Changing a minibinder against a Clostridium helix-turn-helix protein

The target is a helix-turn-helix protein from Clostridium, or possibly one domain of it: MLQSQIRKLRMEAGLQPEEAMEKLKISYSFLNKIELGDRRPGRDLIKRMSKVYGCSVDIIYNAIDEGVCQKC

The starting design is a helical minibinder of 92 residues: SIEKAIEKRAKRLAKMIMNTDEEELEKQFGDEGLKTKKLIREFVKNGGKSEEKKRELYKALARIYLKYFFNPEEDSEEDKRISRIMKKILNQ

Computed backbone of the complex, before any changes:
Amino acid sequence: MLQSQIRKLRMEAGLQPEEAMEKLKISYSFLNKIELGDRRPGRDLIKRMSKVYGCSVDIIYNAIDEGVCQKC
Amino acid sequence: SIEKAIEKRAKRLAKMIMNTDEEELEKQFGDEGLKTKKLIREFVKNGGKSEEKKRELYKALARIYLKYFFNPEEDSEEDKRISRIMKKILNQ
Repeated sequence: MLQSQIRKLRMEAGLQPEEAMEKLKISYSFLNKIELGDRRPGRDLIKRMSKVYGCSVDIIYNAIDEGVCQKC
Repeated sequence: SIEKAIEKRAKRLAKMIMNTDEEELEKQFGDEGLKTKKLIREFVKNGGKSEEKKRELYKALARIYLKYFFNPEEDSEEDKRISRIMKKILNQ
């Protein structure tokens, strides 16, 4: 269930997909690919996600790398 | 292989759909998302053994992928190949 961890961060920030795409300045399809785990956001997008979602860059990096808990 | 890449994406999309409440699912993938969630439930109830239901599920997942994930202006060549196979799945 962990491949949607970045998706969970968006929802916890109270953002609908259309709002997130507009604030992050990405396409709807790109957002969906990121949330599915098919695309890895670059450094600049990670910084924007941190700002827009209201969480640290470390939390964003962990959510992107974590499809499944690696340490479990 | 391209078949494994298709299966990997289909499995991840199905998991995302199943783990999303219906209100959020409708906002992200519309009515097609809700219908696909029902198909996944039916497929799982049959123990994942019905080839007919598996085909219906793959068609539904392909539909969502092409509508909400496919973007030829942004997609890599691998992504474009996957989308072409998704279109073939819809036409079968």

Every structure described here, and every gain, loss or tie in binding, is a computational estimate rather than a measurement.

Residues belong to the binder unless labelled as the target's. Helix 1 lays R12, L13 and M16 against target L36, while R9 and R12 form salt bridges with target D38. On helix 2, E24 pairs with target R10, and Q28 hydrogen-bonds to target R7, N32 and E35. Helix 4 sets Y68 against target Y28, and F69 against target N32, K33 and L36. Further along, N71 and E74 hydrogen-bond to target S29 and S27, and D75 and D79 pair with target K33 and R39. Each variant is built on the best design so far, called the working design, and compared with it.

1. Assuming the binder acquires R12L and M16W, the complex is predicted to be far less stable. On helix 1, leucine keeps the packing on target L36 but gives up arginine's hydrogen bond to target Q3 and salt bridge with target D38. Tryptophan still meets target R7 and L36 but not E35. Lost polar contacts and added bulk may both contribute.

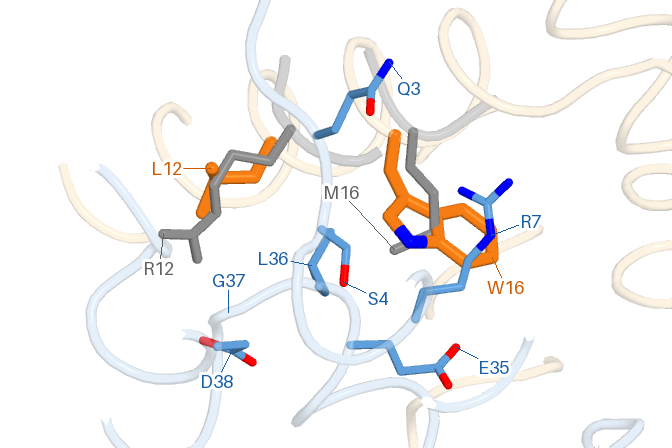
R12L and M16W near target Q3, R7, E35, L36 and D38, with old side chains gray, new ones orange and target residues blue. Dashes in these pictures mark polar contacts in a single prediction; the description keeps to bonds found in a majority of the models.

2. E24N with S76T likely makes the design a tighter binder. On helix 2, N24 trades the salt bridge with target R10 for a hydrogen bond to target Q16 and stays against target M11. Its short, neutral amide may suit the neighbouring glutamine. Loop residue 76 only grazes target R39 as either serine or threonine. The two effects are not separated, and both changes enter the working design.

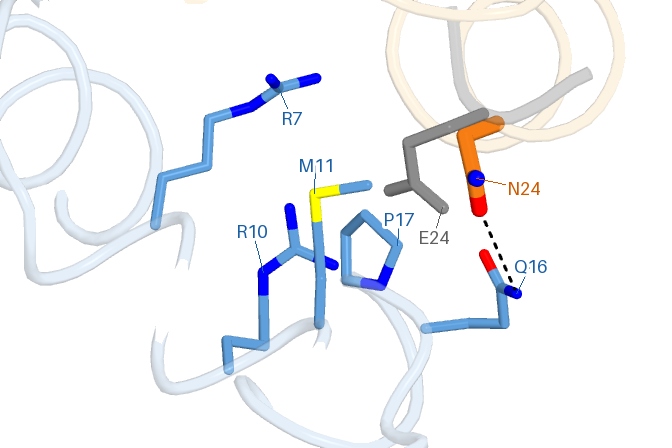
E24N beside target R10, M11 and Q16.

3. With K15F and F69Y applied, predicted binding is enhanced. K15 on helix 1 has no lasting contact, whereas F15 rests on target L2 and Q3, plausibly adding nonpolar burial at the target's N-terminus. Y69 on helix 4 keeps the phenylalanine's contacts with target N32, K33 and L36. The pair is carried forward, even though R12 loses its salt bridge with target D38.

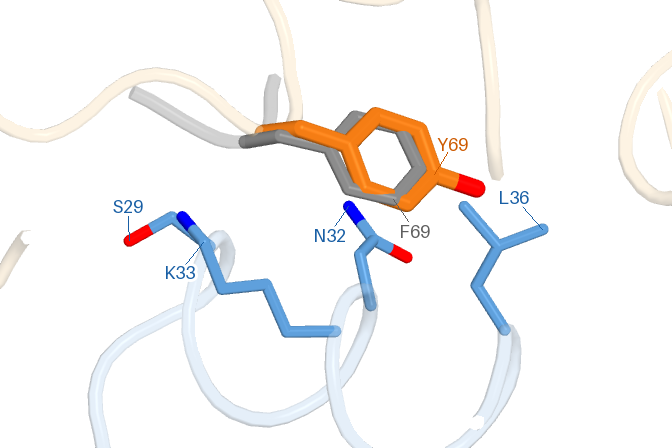
F69Y among target S29, N32, K33 and L36.

4. With R9Y, L13F and D75H, computed binding comes out far weaker, and the binder cannot be placed reliably. In the working design, R9 on helix 1 pairs with target D38, and loop residue D75 with target K33. Neither replacement supplies the same charge, which may explain the loss. Phenylalanine also adds bulk where L13 lightly brushes target L36.

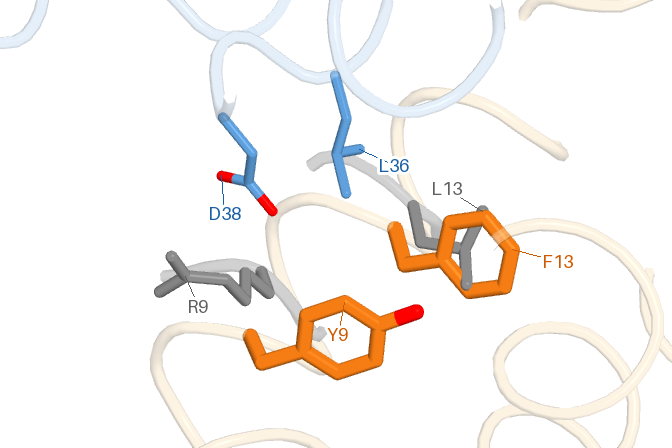
R9Y and L13F near target L36 and D38, with the variant overlaid on the earlier design's pose.

5. M18F, L39I and E52K together appear to improve modelled binding. They sit on helices 1, 3 and 4, and none makes a persistent contact with the target before or after, so the contacts do not explain the gain. An effect on the binder's own packing or overall charge is possible. All three join the working design.

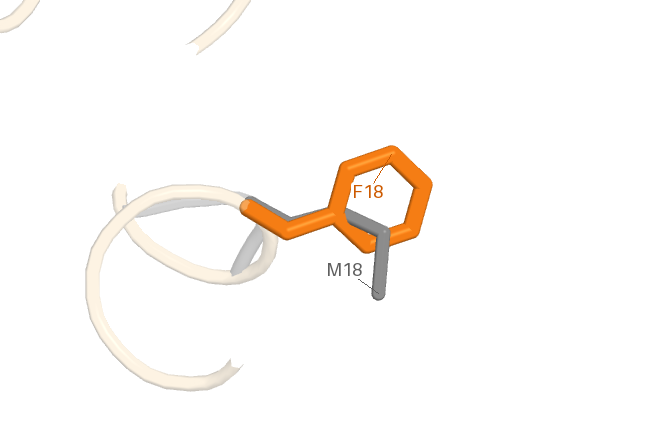
M18F, with no target residue close enough to be drawn.

6. For the variant with Q28N, F29T and Y68H, the computed verdict is strongly detrimental, and no dependable pose emerges. Q28 on helix 2 normally hydrogen-bonds to target R7, R10, N32 and E35, and asparagine, one carbon shorter, may not span that network. The variant also shrinks F29, which skims target N32, and replaces the Y68 ring lying against target Y28. Any of these could matter.

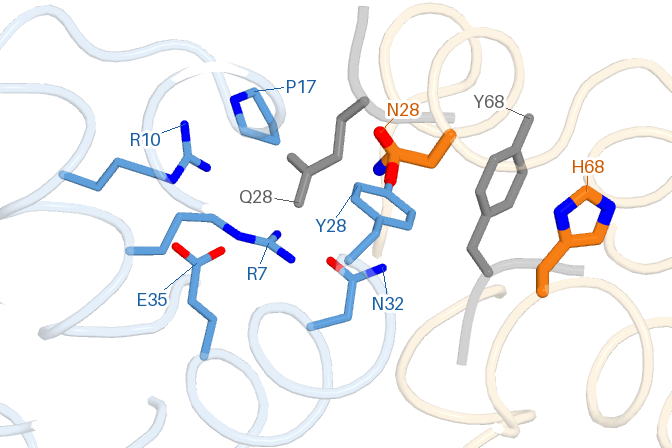
Q28N and Y68H near target R7, R10, Y28, N32 and E35.

7. Assuming the binder takes on F15M and K27Q, the modelled complex is less stable. M15 still touches target L2 but no longer Q3, suggesting that a flexible chain covers this patch less well than a ring. Q27 on helix 2 keeps the lysine's packing on target Q16 and backbone hydrogen bond to target Y28, although neighbouring N24 loses its bond to target Q16.

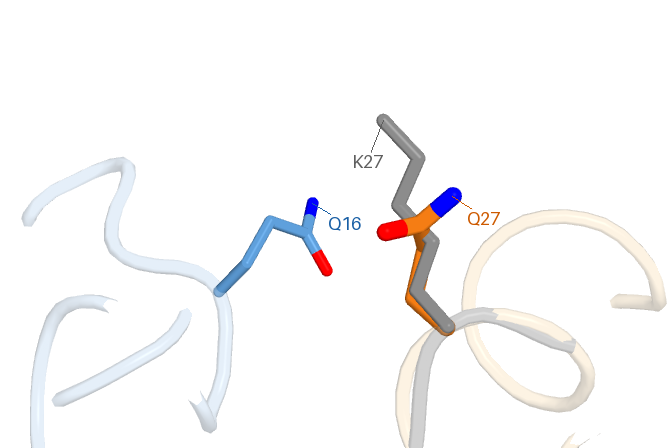
K27Q next to target Q16.

8. E74N with D75Q likely makes a far looser binder, one with no reliably predicted position on the target. Both changes turn loop acids into neutral amides, where E74 had hydrogen-bonded to target S27 and D75 had paired with target K33. Amides can hydrogen-bond but cannot form salt bridges, so negative charge is probably valuable near target K33 and R39.

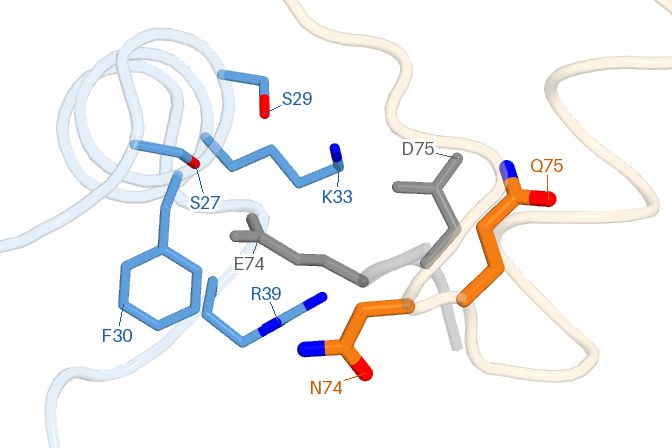
E74N and D75Q near target S27, S29, K33 and R39, with the variant overlaid on the earlier design's pose.

9. With K27N and F70A applied, predicted binding is roughly maintained. N27 preserves the contacts with target Q16 and Y28 and adds a hydrogen bond to that glutamine. Loop residue 70 makes only glancing contact with target S29 and K33, with or without its ring. Neither original side chain seems essential, unless the effects cancel. The working design keeps K27 and F70.

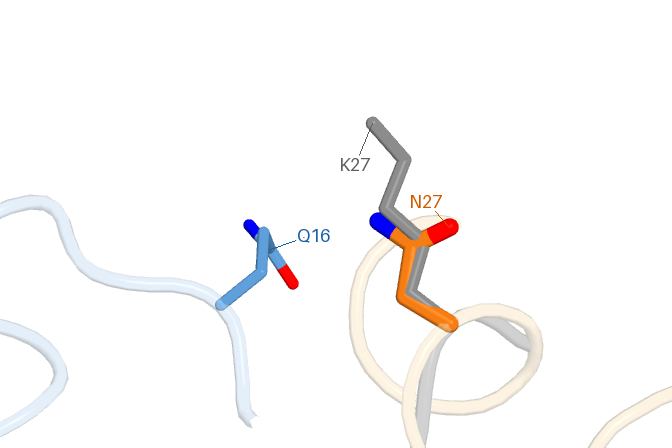
K27N next to target Q16.

10. With R9Q, Y69K and F70H, computed binding comes out much weaker, leaving the pose uncertain. Glutamine cannot keep the R9 salt bridge with target D38. Lysine at 69 removes a ring from target N32, K33 and L36 and could bring like charges together at that target lysine. Position 70 has already tolerated alanine, so the other two changes are the likelier causes.

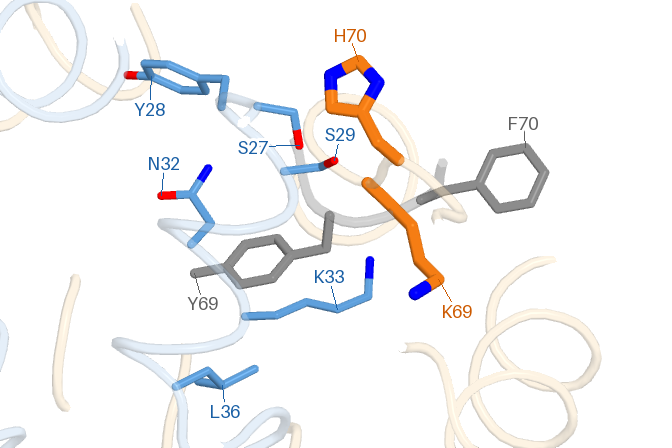
Y69K and F70H near target S29, N32, K33 and L36, with the variant overlaid on the earlier design's pose.

11. F15M, K27R and E74V appear to impair modelled binding severely. M15 now leaves target L2 and Q3 and merely brushes target M1, while R27 reproduces the lysine's contacts. V74 cannot hydrogen-bond to target S27 through its side chain, and a backbone bond to target R39 appears instead. The losses at 15 and 74 seem to outweigh a new salt bridge between D79 and target K33.

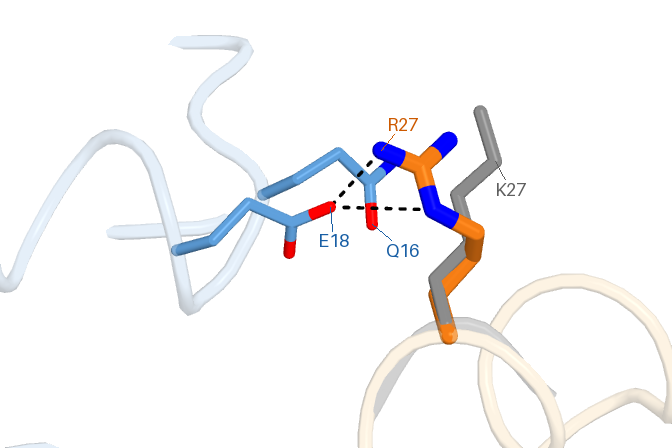
K27R near target Q16 and E18.

12. For R12W with F15D, the computed verdict is heavily detrimental. W12 lies against target L36 but lacks arginine's hydrogen bond to that residue's backbone. D15 makes no lasting contact, as might be expected of a short acid facing target L2. A ring at 12 does not seem to compensate for these losses on helix 1.

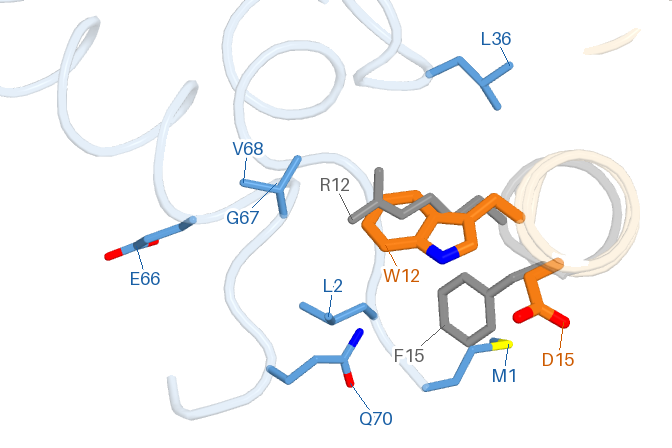
R12W and F15D near target M1, L2 and L36.

13. Assuming the binder acquires Y65K and E74D, predicted stability of the complex falls sharply. Yet K65 on helix 4, replacing a marginally engaged tyrosine, gains a salt bridge with target D38. D74 keeps the bond to target S27 and also reaches target S29, F30, K33 and R39. Elsewhere, F15 slips off target Q3, and D79 off target K33. The contacts do not readily explain so large a drop, and they show that added polar links need not mean a better design.

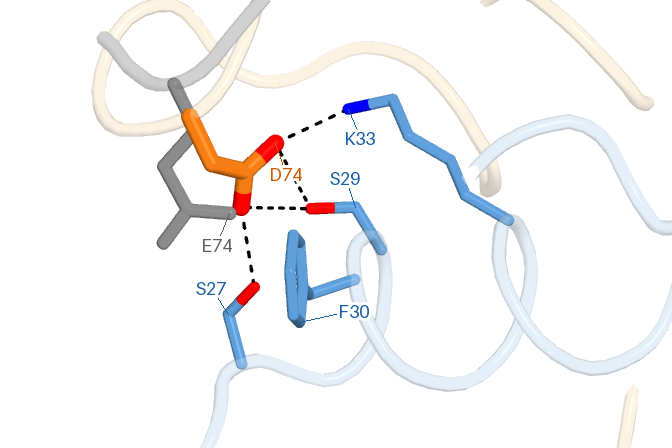
E74D among target S27, S29, F30 and K33.

14. M16Y with E74H likely makes a much looser binder, and the model finds no convincing placement. Tyrosine puts a rigid ring where flexible M16 fits against target R7 and L36, echoing the tryptophan of variant 1. Histidine replaces the acid that bonds to target S27. Crowding on helix 1 and disruption of the loop are both plausible.

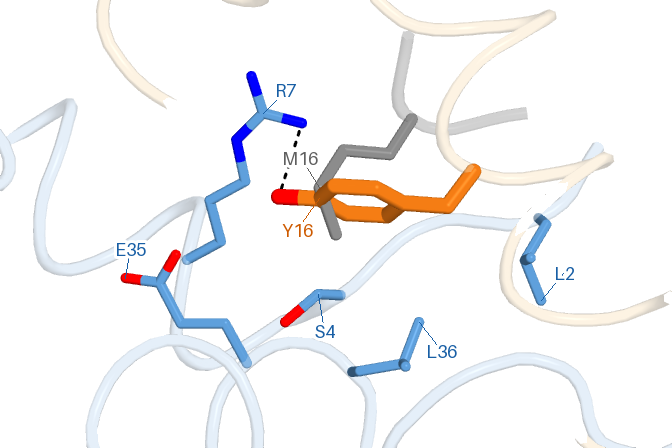
M16Y near target R7, E35 and L36.

15. With R12S, F15H and N71G applied, predicted binding is greatly reduced. S12 touches target L36 without bonding to its backbone. H15 keeps target Q3 but exchanges packing on target L2 for a hydrogen bond to its backbone. G71 loses the hydrogen bond to target S29 and may loosen the loop. New contacts from Y65 to target L36 and D38 apparently do not compensate.

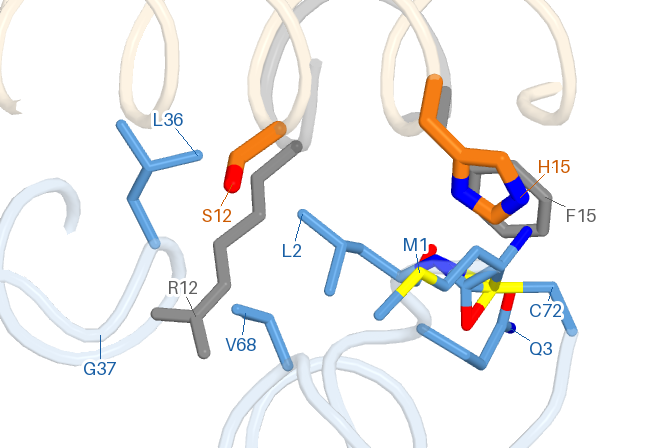
F15H and R12S near target L2, Q3 and L36.

16. With M16S and N24I, computed binding comes out far weaker. S16 hydrogen-bonds to target R7 but gives up methionine's packing on target R7 and L36. I24 stays against target M11 but cannot bond to target Q16. Q28 also loses its bond to target R7, and K27 its packing on target Q16, suggesting that the disturbance spreads along helix 2.

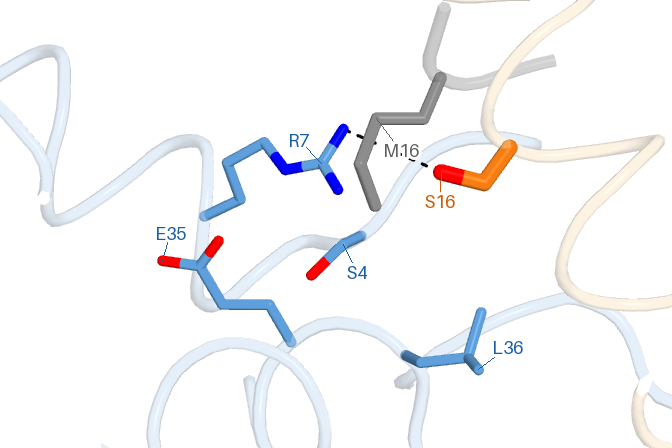
M16S near target R7, E35 and L36.

The best design overall is variant 5, which carries K15F, M18F, E24N, L39I, E52K, F69Y and S76T. It is predicted to bind far better than the starting design, and its interface is modelled with confidence.

Its sequence is: SIEKAIEKRAKRLAFMIFNTDEENLEKQFGDEGLKTKKIIREFVKNGGKSEKKKRELYKALARIYLKYYFNPEEDTEEDKRISRIMKKILNQ

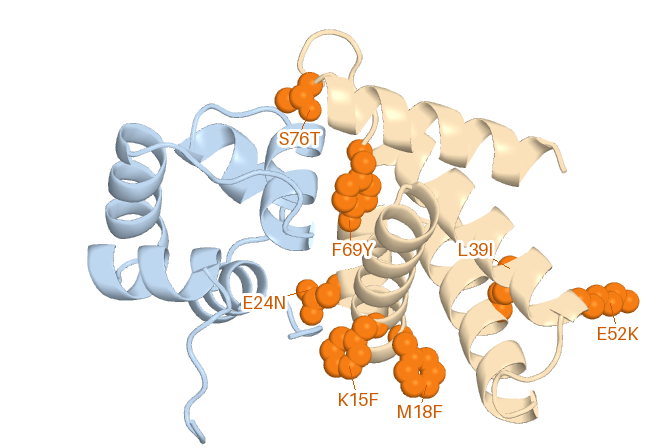
The whole final complex, with the target pale blue, the binder pale orange and the side chains that differ from the start as orange spheres.

The predictions favor a binder that covers the target's nonpolar patches and meets the surrounding polar groups with side chains of suitable reach. Because the changes came in groups, each preference is an inference. Around target L36, the favored set is L13, a flexible M16 and an aromatic ring at 69, with R12 bonding to the target backbone. Phenylalanine at 15 covers target L2 and Q3, and Y68 lies against target Y28. On helix 2, glutamine at 28 links target R7, R10, N32 and E35, while a small amide at 24 suits target Q16. Charges match at the edges, with R9 facing target D38, and D75 and D79 facing target K33 and R39. N71 and E74 hold target S29 and S27.

Positions 27 and 70 look more tolerant. The predictions argue against rings or serine at 16, giving up the ring at 15 or making it polar, replacing either arginine at 9 and 12, shortening Q28, and neutralizing the loop acids. Every variant that alters E74 is predicted to fare much worse, even the one that keeps its charge, so that glutamate is best retained.